# A nanobody against RNA polymerase subunit Rpo6

The starting design is a nanobody that sits along an extended loop of Rpo6, a DNA-directed RNA polymerase subunit from the TACK group.

Target: MSKGNTSSSKFQVKIGPPWLTRFEKARILGIRALQISFGAPVLIPVEESENIDAIKIAERELEMGVLPIVIVRWTPEGRVQDIPLKFLKLSPP

Starting design: QVQLVESGGGLVQAGGSLRLSCAASGSISGIYQMGWYRQAPGKQRELVAAIIKAGIIVYADSVKGRFTISRDNAKNTVYLQMNSLKPGDTAVYYCNLITKSGSKLYAYWGQGTQVTVSS

Predicted structure:
Amino acid sequence: MSKGNTSSSKFQVKIGPPWLTRFEKARILGIRALQISFGAPVLIPVEESENIDAIKIAERELEMGVLPIVIVRWTPEGRVQDIPLKFLKLSPP
Amino acid sequence: QVQLVESGGGLVQAGGSLRLSCAASGSISGIYQMGWYRQAPGKQRELVAAIIKAGIIVYADSVKGRFTISRDNAKNTVYLQMNSLKPGDTAVYYCNLITKSGSKLYAYWGQGTQVTVSS
Repeated sequence: MSKGNTSSSKFQVKIGPPWLTRFEKARILGIRALQISFGAPVLIPVEESENIDAIKIAERELEMGVLPIVIVRWTPEGRVQDIPLKFLKLSPP
Repeated sequence: QVQLVESGGGLVQAGGSLRLSCAASGSISGIYQMGWYRQAPGKQRELVAAIIKAGIIVYADSVKGRFTISRDNAKNTVYLQMNSLKPGDTAVYYCNLITKSGSKLYAYWGQGTQVTVSS
């Protein structure tokens, strides 16, 4: 809604925790691995000595923060928040 | 048995252009993706541009509108036309090939070619 982040500290997660939940992580990894299986571009450098599968690539892409993904969260009351993945911690404290 | 040979790097003034080439040779089957990564001193290797089998192209945001990737399938060669070069583009540029056999992906890398952009 507002223009993107003009300041690095102004985005707030208003729905759900400030980290990627286990369900959200599993969904991201599953969807991304499927995209790679259908020929989507690989976004990370893969080591020459490795034969690697799509789920491992997806895991590395998530860890390296290269996935341009937006998480959508909502409440039963009808509030919705679009959260760029970069604003979520990858694991709970 | 796959070899990637890059060429076209060098020293250029800011605002100038360079064209990188990468020829893949050997037993190549199942090309999934070809592209370019770069690594500046003290930084991680990052994707610059890639083209997948279906012809879809990805660019890093920092190079969109200035760099163009293209491919000659008959020669297994990928090109990177780099226009409007900036000092921040200075890096070693690596050619990358990803092949697919069954469910497995295999990556191959060139030796790298230095690109230096002077101000």

Numbering is sequential along each chain. The binder's CDR1 and CDR2 cover target residues I36 to V42, framework side chains follow L43 to E48, and CDR3 reaches across to N51, I52 and I57. All structures and binding outcomes here come from computation, not measurement.

Mutations are always in the binder, and each design is made from, and compared with, the best design so far.

## Around the target's G39 and N51

Q: What does Y32L+Y106G, in CDR1 and CDR3, do?

A: It is predicted to be severely damaging. Y32 hydrogen-bonds to the backbone of target I36 and A40, which leucine's side chain cannot do, and Y106 rests against target N51. The mutant has no reliable pose, so its contacts are unknown.

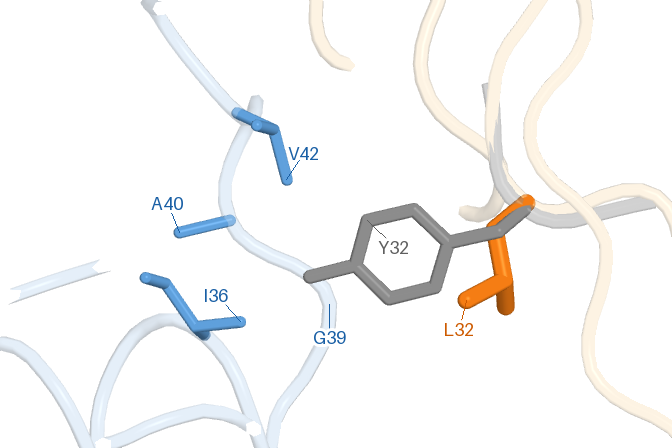
Y32L laid onto the earlier pose by target I36, G39, A40 and V42, with the old side chain gray, the new orange and the target blue. Dashes in these pictures mark polar contacts in a single prediction; the discussion ignores those that don't recur across predictions.

Q: How does Y32I+V58I fare?

A: The prediction is again severe damage, with no trustworthy pose. Isoleucine also lacks Y32's hydroxyl, while V58I enlarges a CDR2 side chain touching target P41. Either could be responsible.

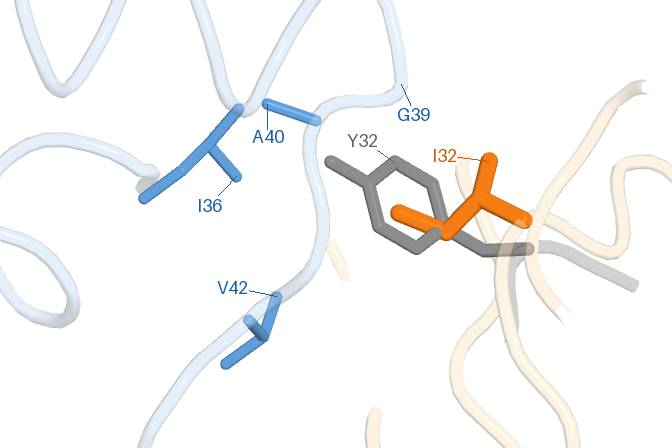
Y32I near target I36, G39, A40 and V42.

Q: What about V58T+Y106W?

A: This is predicted to be highly damaging. It puts a polar group where V58 meets target P41 and a larger ring where Y106 meets target N51, but no dependable pose emerges to explain the loss.

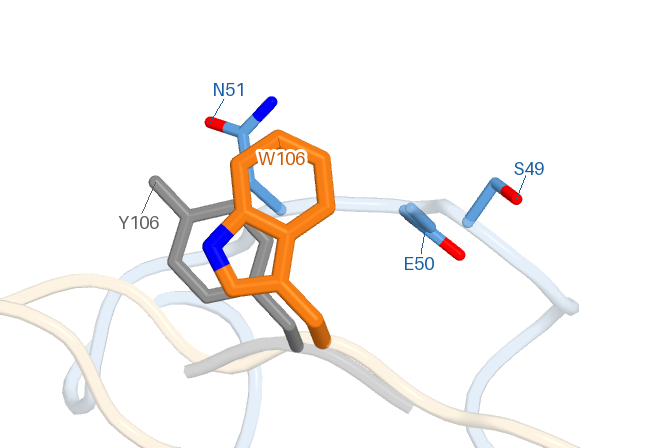
Y106W near target S49, E50 and N51.

Q: And I52K+Y106H?

A: Severe damage is predicted, and the pose is uncertain. Binder I52 lies against target P41, whose nonpolar ring may suit a charge poorly, though the loss of Y106 beside target N51 could also matter.

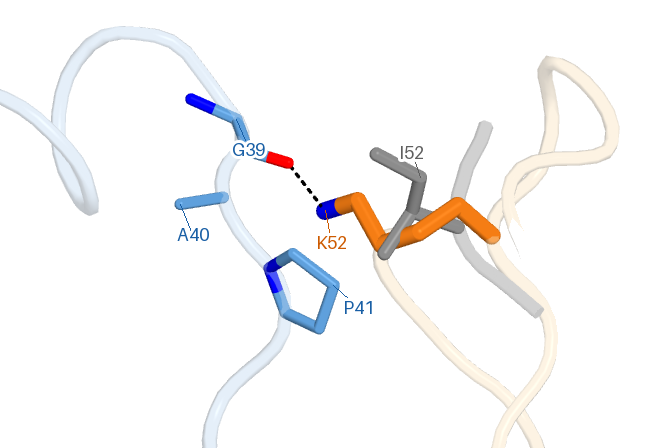
I52K near target G39, A40 and P41.

## The target's helices and the loop between them

Q: What comes of I56N+L105Y, in CDR2 and CDR3?

A: It is predicted to be advantageous and becomes the best design so far. L105 touched target I57 and shared a backbone hydrogen bond with target I52. Y105 keeps both, adds packing against target I36, I52, D53 and A54, and hydrogen-bonds to I36's backbone. Y32 stops packing against target A40. Position 56 has no steady contact before or after, so the ring's greater reach is the likelier cause.

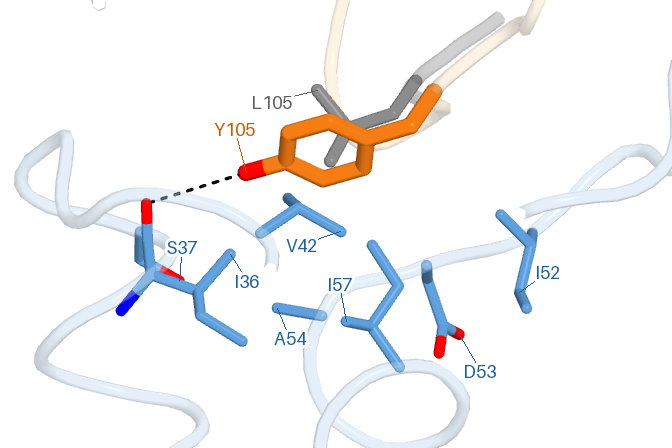
L105Y among target I36, I52, D53, A54 and I57.

Q: How does Y106A+A107H in CDR3 compare?

A: It is predicted to be damaging. Alanine gives up Y106's faint contact with target E50 and N51, while H107 meets target V46 as A107 did. Target I52 loses contact with Y105 and gains it with K104, suggesting that CDR3 is nudged aside.

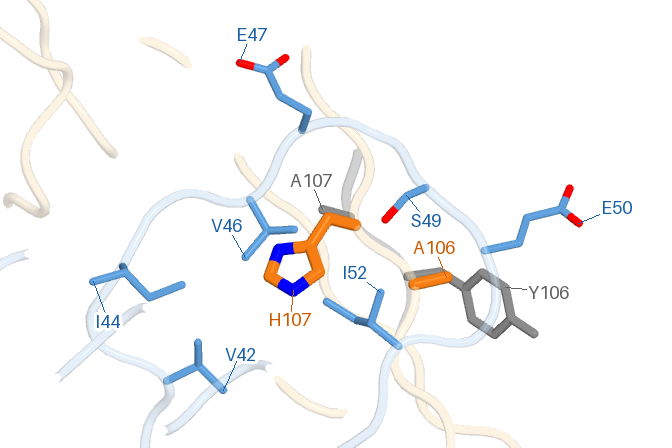
Y106A+A107H near target V46, E47, E50 and I52.

Q: What happens with Y32S+K104T?

A: The pair is predicted to be damaging. Y32's hydrogen bonds to target I36 and A40 disappear, as does K104's contact with target N51, and the pose shifts. Both replacements may be too short to reach.

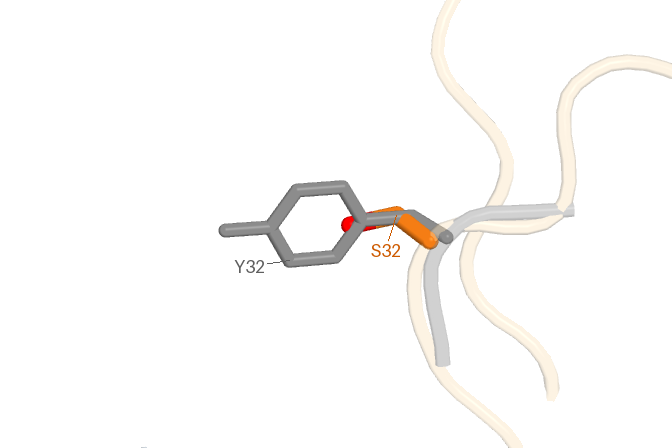
Y32S, with the old binder laid onto the new pose and no target residue within drawing range.

Q: What is the effect of I52T+G102R, in CDR2 and CDR3?

A: It is predicted to be advantageous, and both mutations are carried forward. T52 keeps isoleucine's contact with target P41, and V58 now also reaches target L43. Position 102 has no steady contact as glycine or arginine. The smaller threonine may let CDR2 settle closer, but neither mutation is tried alone.

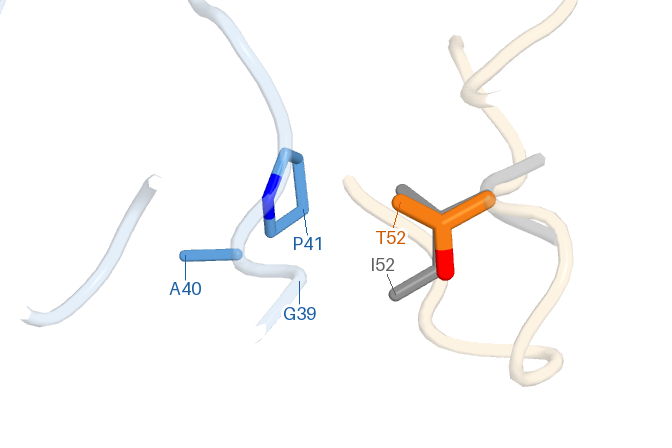
I52T near target G39, A40 and P41.

Q: Where does Y105L+Y108N in CDR3 lead?

A: The predicted result is severely damaging. Leucine retains the contacts with target I52 and I57 but loses I36, D53 and A54, while position 108 only grazes target E48 either way. A new salt bridge from K104 to target D53 apparently cannot make up for the missing ring.

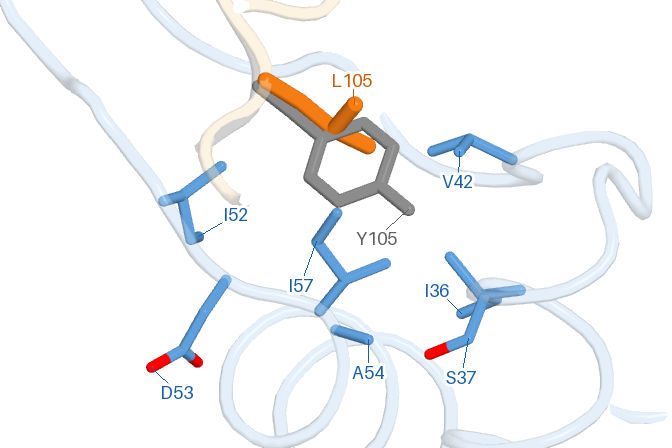
Y105L among target I36, I52, D53, A54 and I57.

## The target loop from P41 to E48

Q: What does Y106R+A107G do to CDR3?

A: It is predicted to be advantageous and is the new best design so far. Y106 had no steady contact, whereas R106 lies against target E48, a plausible charge match. G107 trades alanine's contact with target V46 for backbone hydrogen bonds to E47 and E48, perhaps because glycine lets the chains approach. Y108 also gains contact with target E48, and K104 with target I52 and D53.

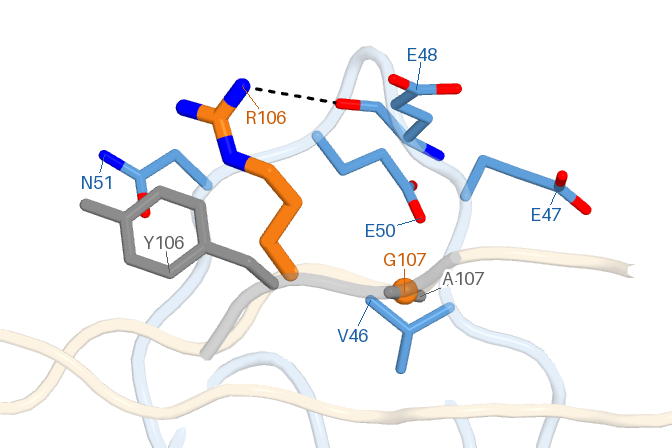
Y106R+A107G near target V46, E47, E48 and N51.

Q: How does V58Y+K100R, in CDR2 and CDR3, turn out?

A: It is predicted to be tolerated, without gain, and is not kept. Y58 covers target P41 and L43 as valine did. R100 hydrogen-bonds to the backbone of target S37, which K100 only brushed.

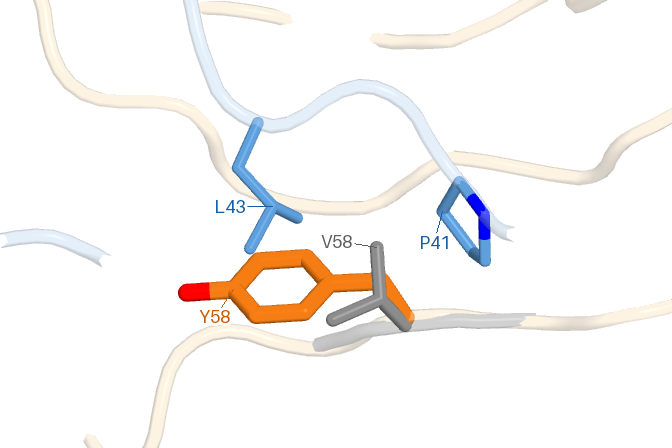
V58Y beside target P41 and L43.

Q: What about I98H+G107N in CDR3?

A: These mutations are predicted to be severely damaging. H98 still meets target V42, but N107 exchanges glycine's backbone bonds with target E47 and E48 for packing and a hydrogen bond at V46. R106 and Y108 lose target E48, and K104 loses target D53. A side chain at 107 may hold the chains apart.

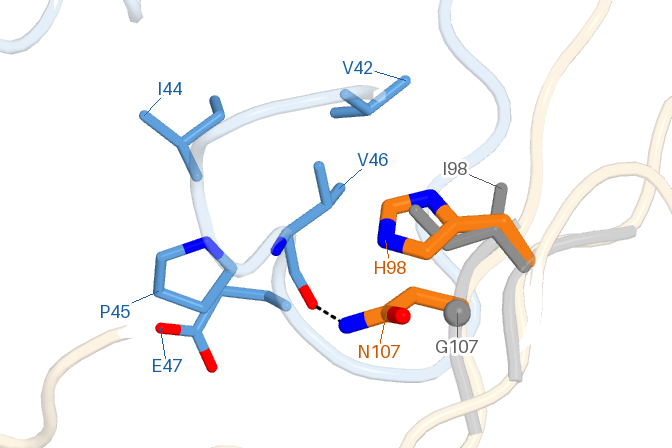
I98H+G107N near target V42, V46 and E47.

## CDR1 and the target's S37 to L43

Q: How does I28V+K100R compare?

A: It is predicted to be tolerated, leaving the best design so far unchanged. Position 28 in CDR1 makes no steady contact either way. R100 again turns a light touch on target S37 into a hydrogen bond, with no evident benefit.

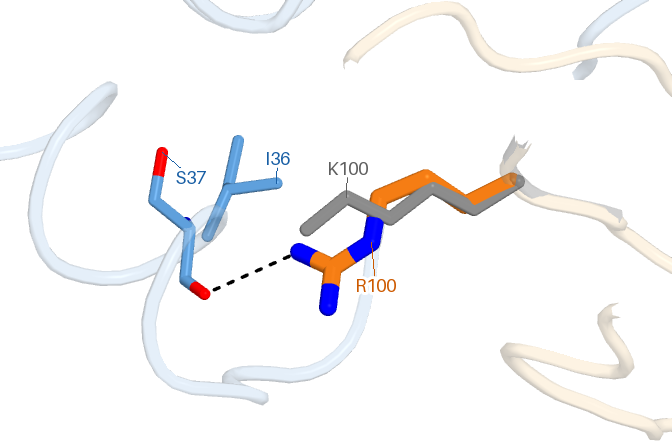
K100R near target I36 and S37.

Q: And S29T+V58Y?

A: The pair is predicted to be tolerated, and is not carried forward. Neither serine nor threonine at 29 in CDR1 engages the target steadily, and Y58 again keeps valine's contacts with target P41 and L43.

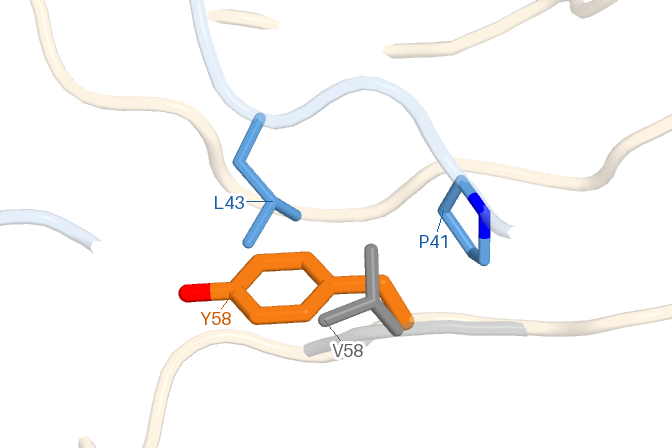
V58Y next to target P41 and L43.

## CDR2 and CDR3 along the target loop

Q: What follows from N96Y+S103P in CDR3?

A: Damage is predicted. N96 hardly reached target V46, whereas Y96 hydrogen-bonds to its backbone and presses on P45. G107 also gains a bond to V46, but three hydrogen bonds to the target backbone go: Y37 to I44, G107 to E47 and W109 to V46. The ring may displace its neighbours. P103, like serine, only skims target I52 to A54.

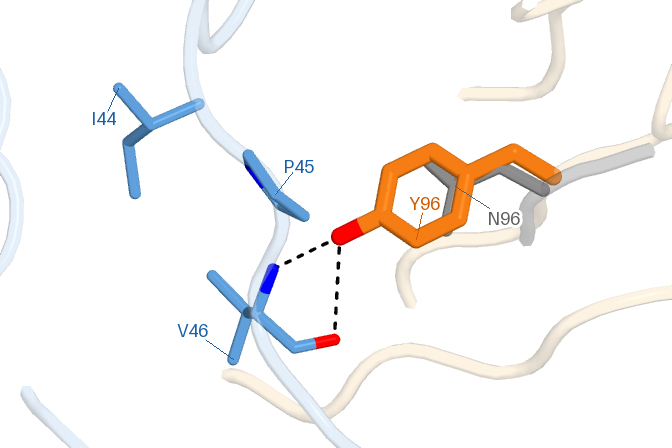
N96Y near target I44, P45 and V46.

Q: What does T52E+K104V change?

A: It is predicted to be damaging. In the best design so far, T52 hydrogen-bonds to the backbone of target G39. Glutamate, normally unable to donate such a bond, keeps only the packing against G39 and P41. V104 retains target N51 but loses lysine's contacts with I52 and D53, and G107 loses its bond to target E47.

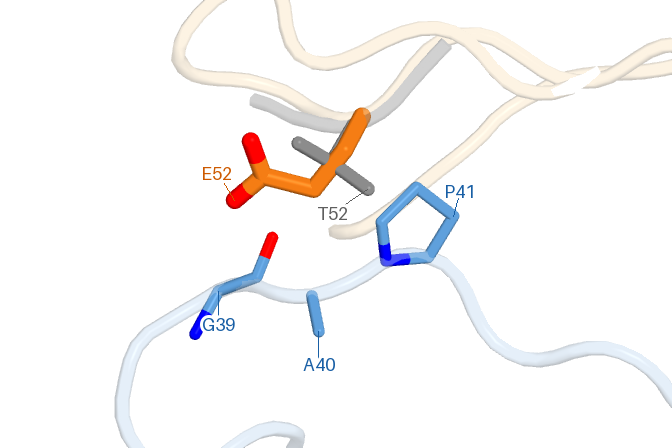
T52E near target G39, A40 and P41.

Q: How does K104F+Y105I fare?

A: It is predicted to be heavily damaging. F104 keeps only target N51. I105 holds target I52 and I57 but loses I36, D53 and A54, as leucine did. R106 lets go of target E48, and G107 and W109 lose hydrogen bonds to target E47, suggesting that CDR3 loosens more widely.

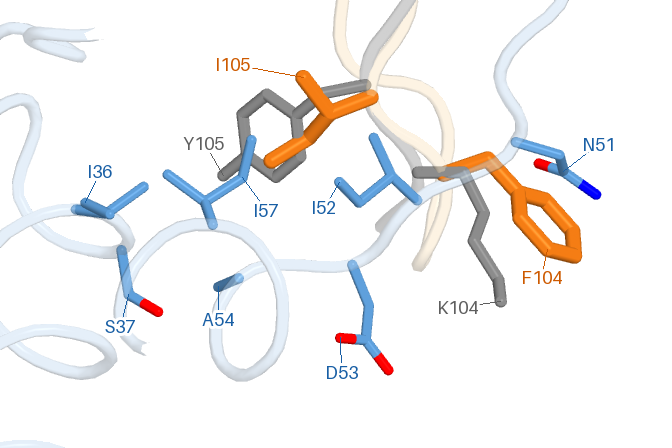
K104F+Y105I among target I36, N51, I52, D53, A54 and I57.

## What the interface asks of a binder

The best design overall carries I52T+I56N+G102R+L105Y+Y106R+A107G. It is predicted to bind far better than the start, with a confidently modelled interface.

Final design: QVQLVESGGGLVQAGGSLRLSCAASGSISGIYQMGWYRQAPGKQRELVAAITKAGNIVYADSVKGRFTISRDNAKNTVYLQMNSLKPGDTAVYYCNLITKSRSKYRGYWGQGTQVTVSS

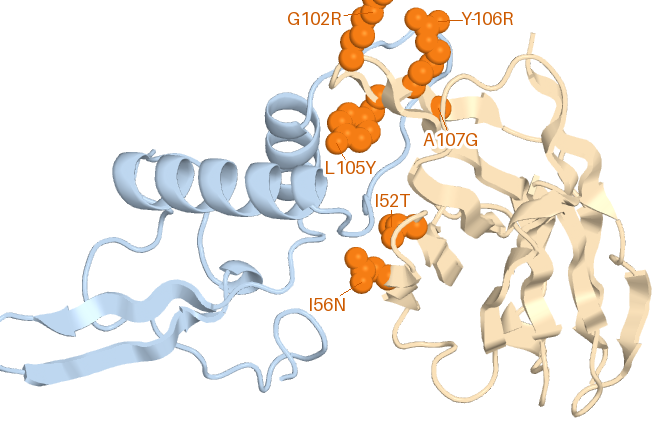
The final complex, with the target pale blue, the binder pale orange and side chains that differ from the start as orange spheres.

Because mutations come in pairs, each position's role is an inference. In CDR3, the predictions favor tyrosine at 105, spanning target I36, D53, A54 and I57, and glycine at 107, pairing with the backbone of target E47 and E48. They favor long, basic side chains at 104 and 106, beside the target's acidic D53 and E48.

Along the target loop, the predictions favor keeping Y32, Q33, Y37 and W109, which all hydrogen-bond to the backbone. Small, neutral, polar residues suit 52 and 56, where threonine and asparagine both bond to target G39 in the final model. Position 58 accepts valine or tyrosine over target P41 and L43.

The predictions argue against replacing Y32 or K104, a charge at 52, an aliphatic residue at 105, and added bulk at 96 or 107. They also show that an extra hydrogen bond may bring no gain, especially if neighbouring bonds are lost.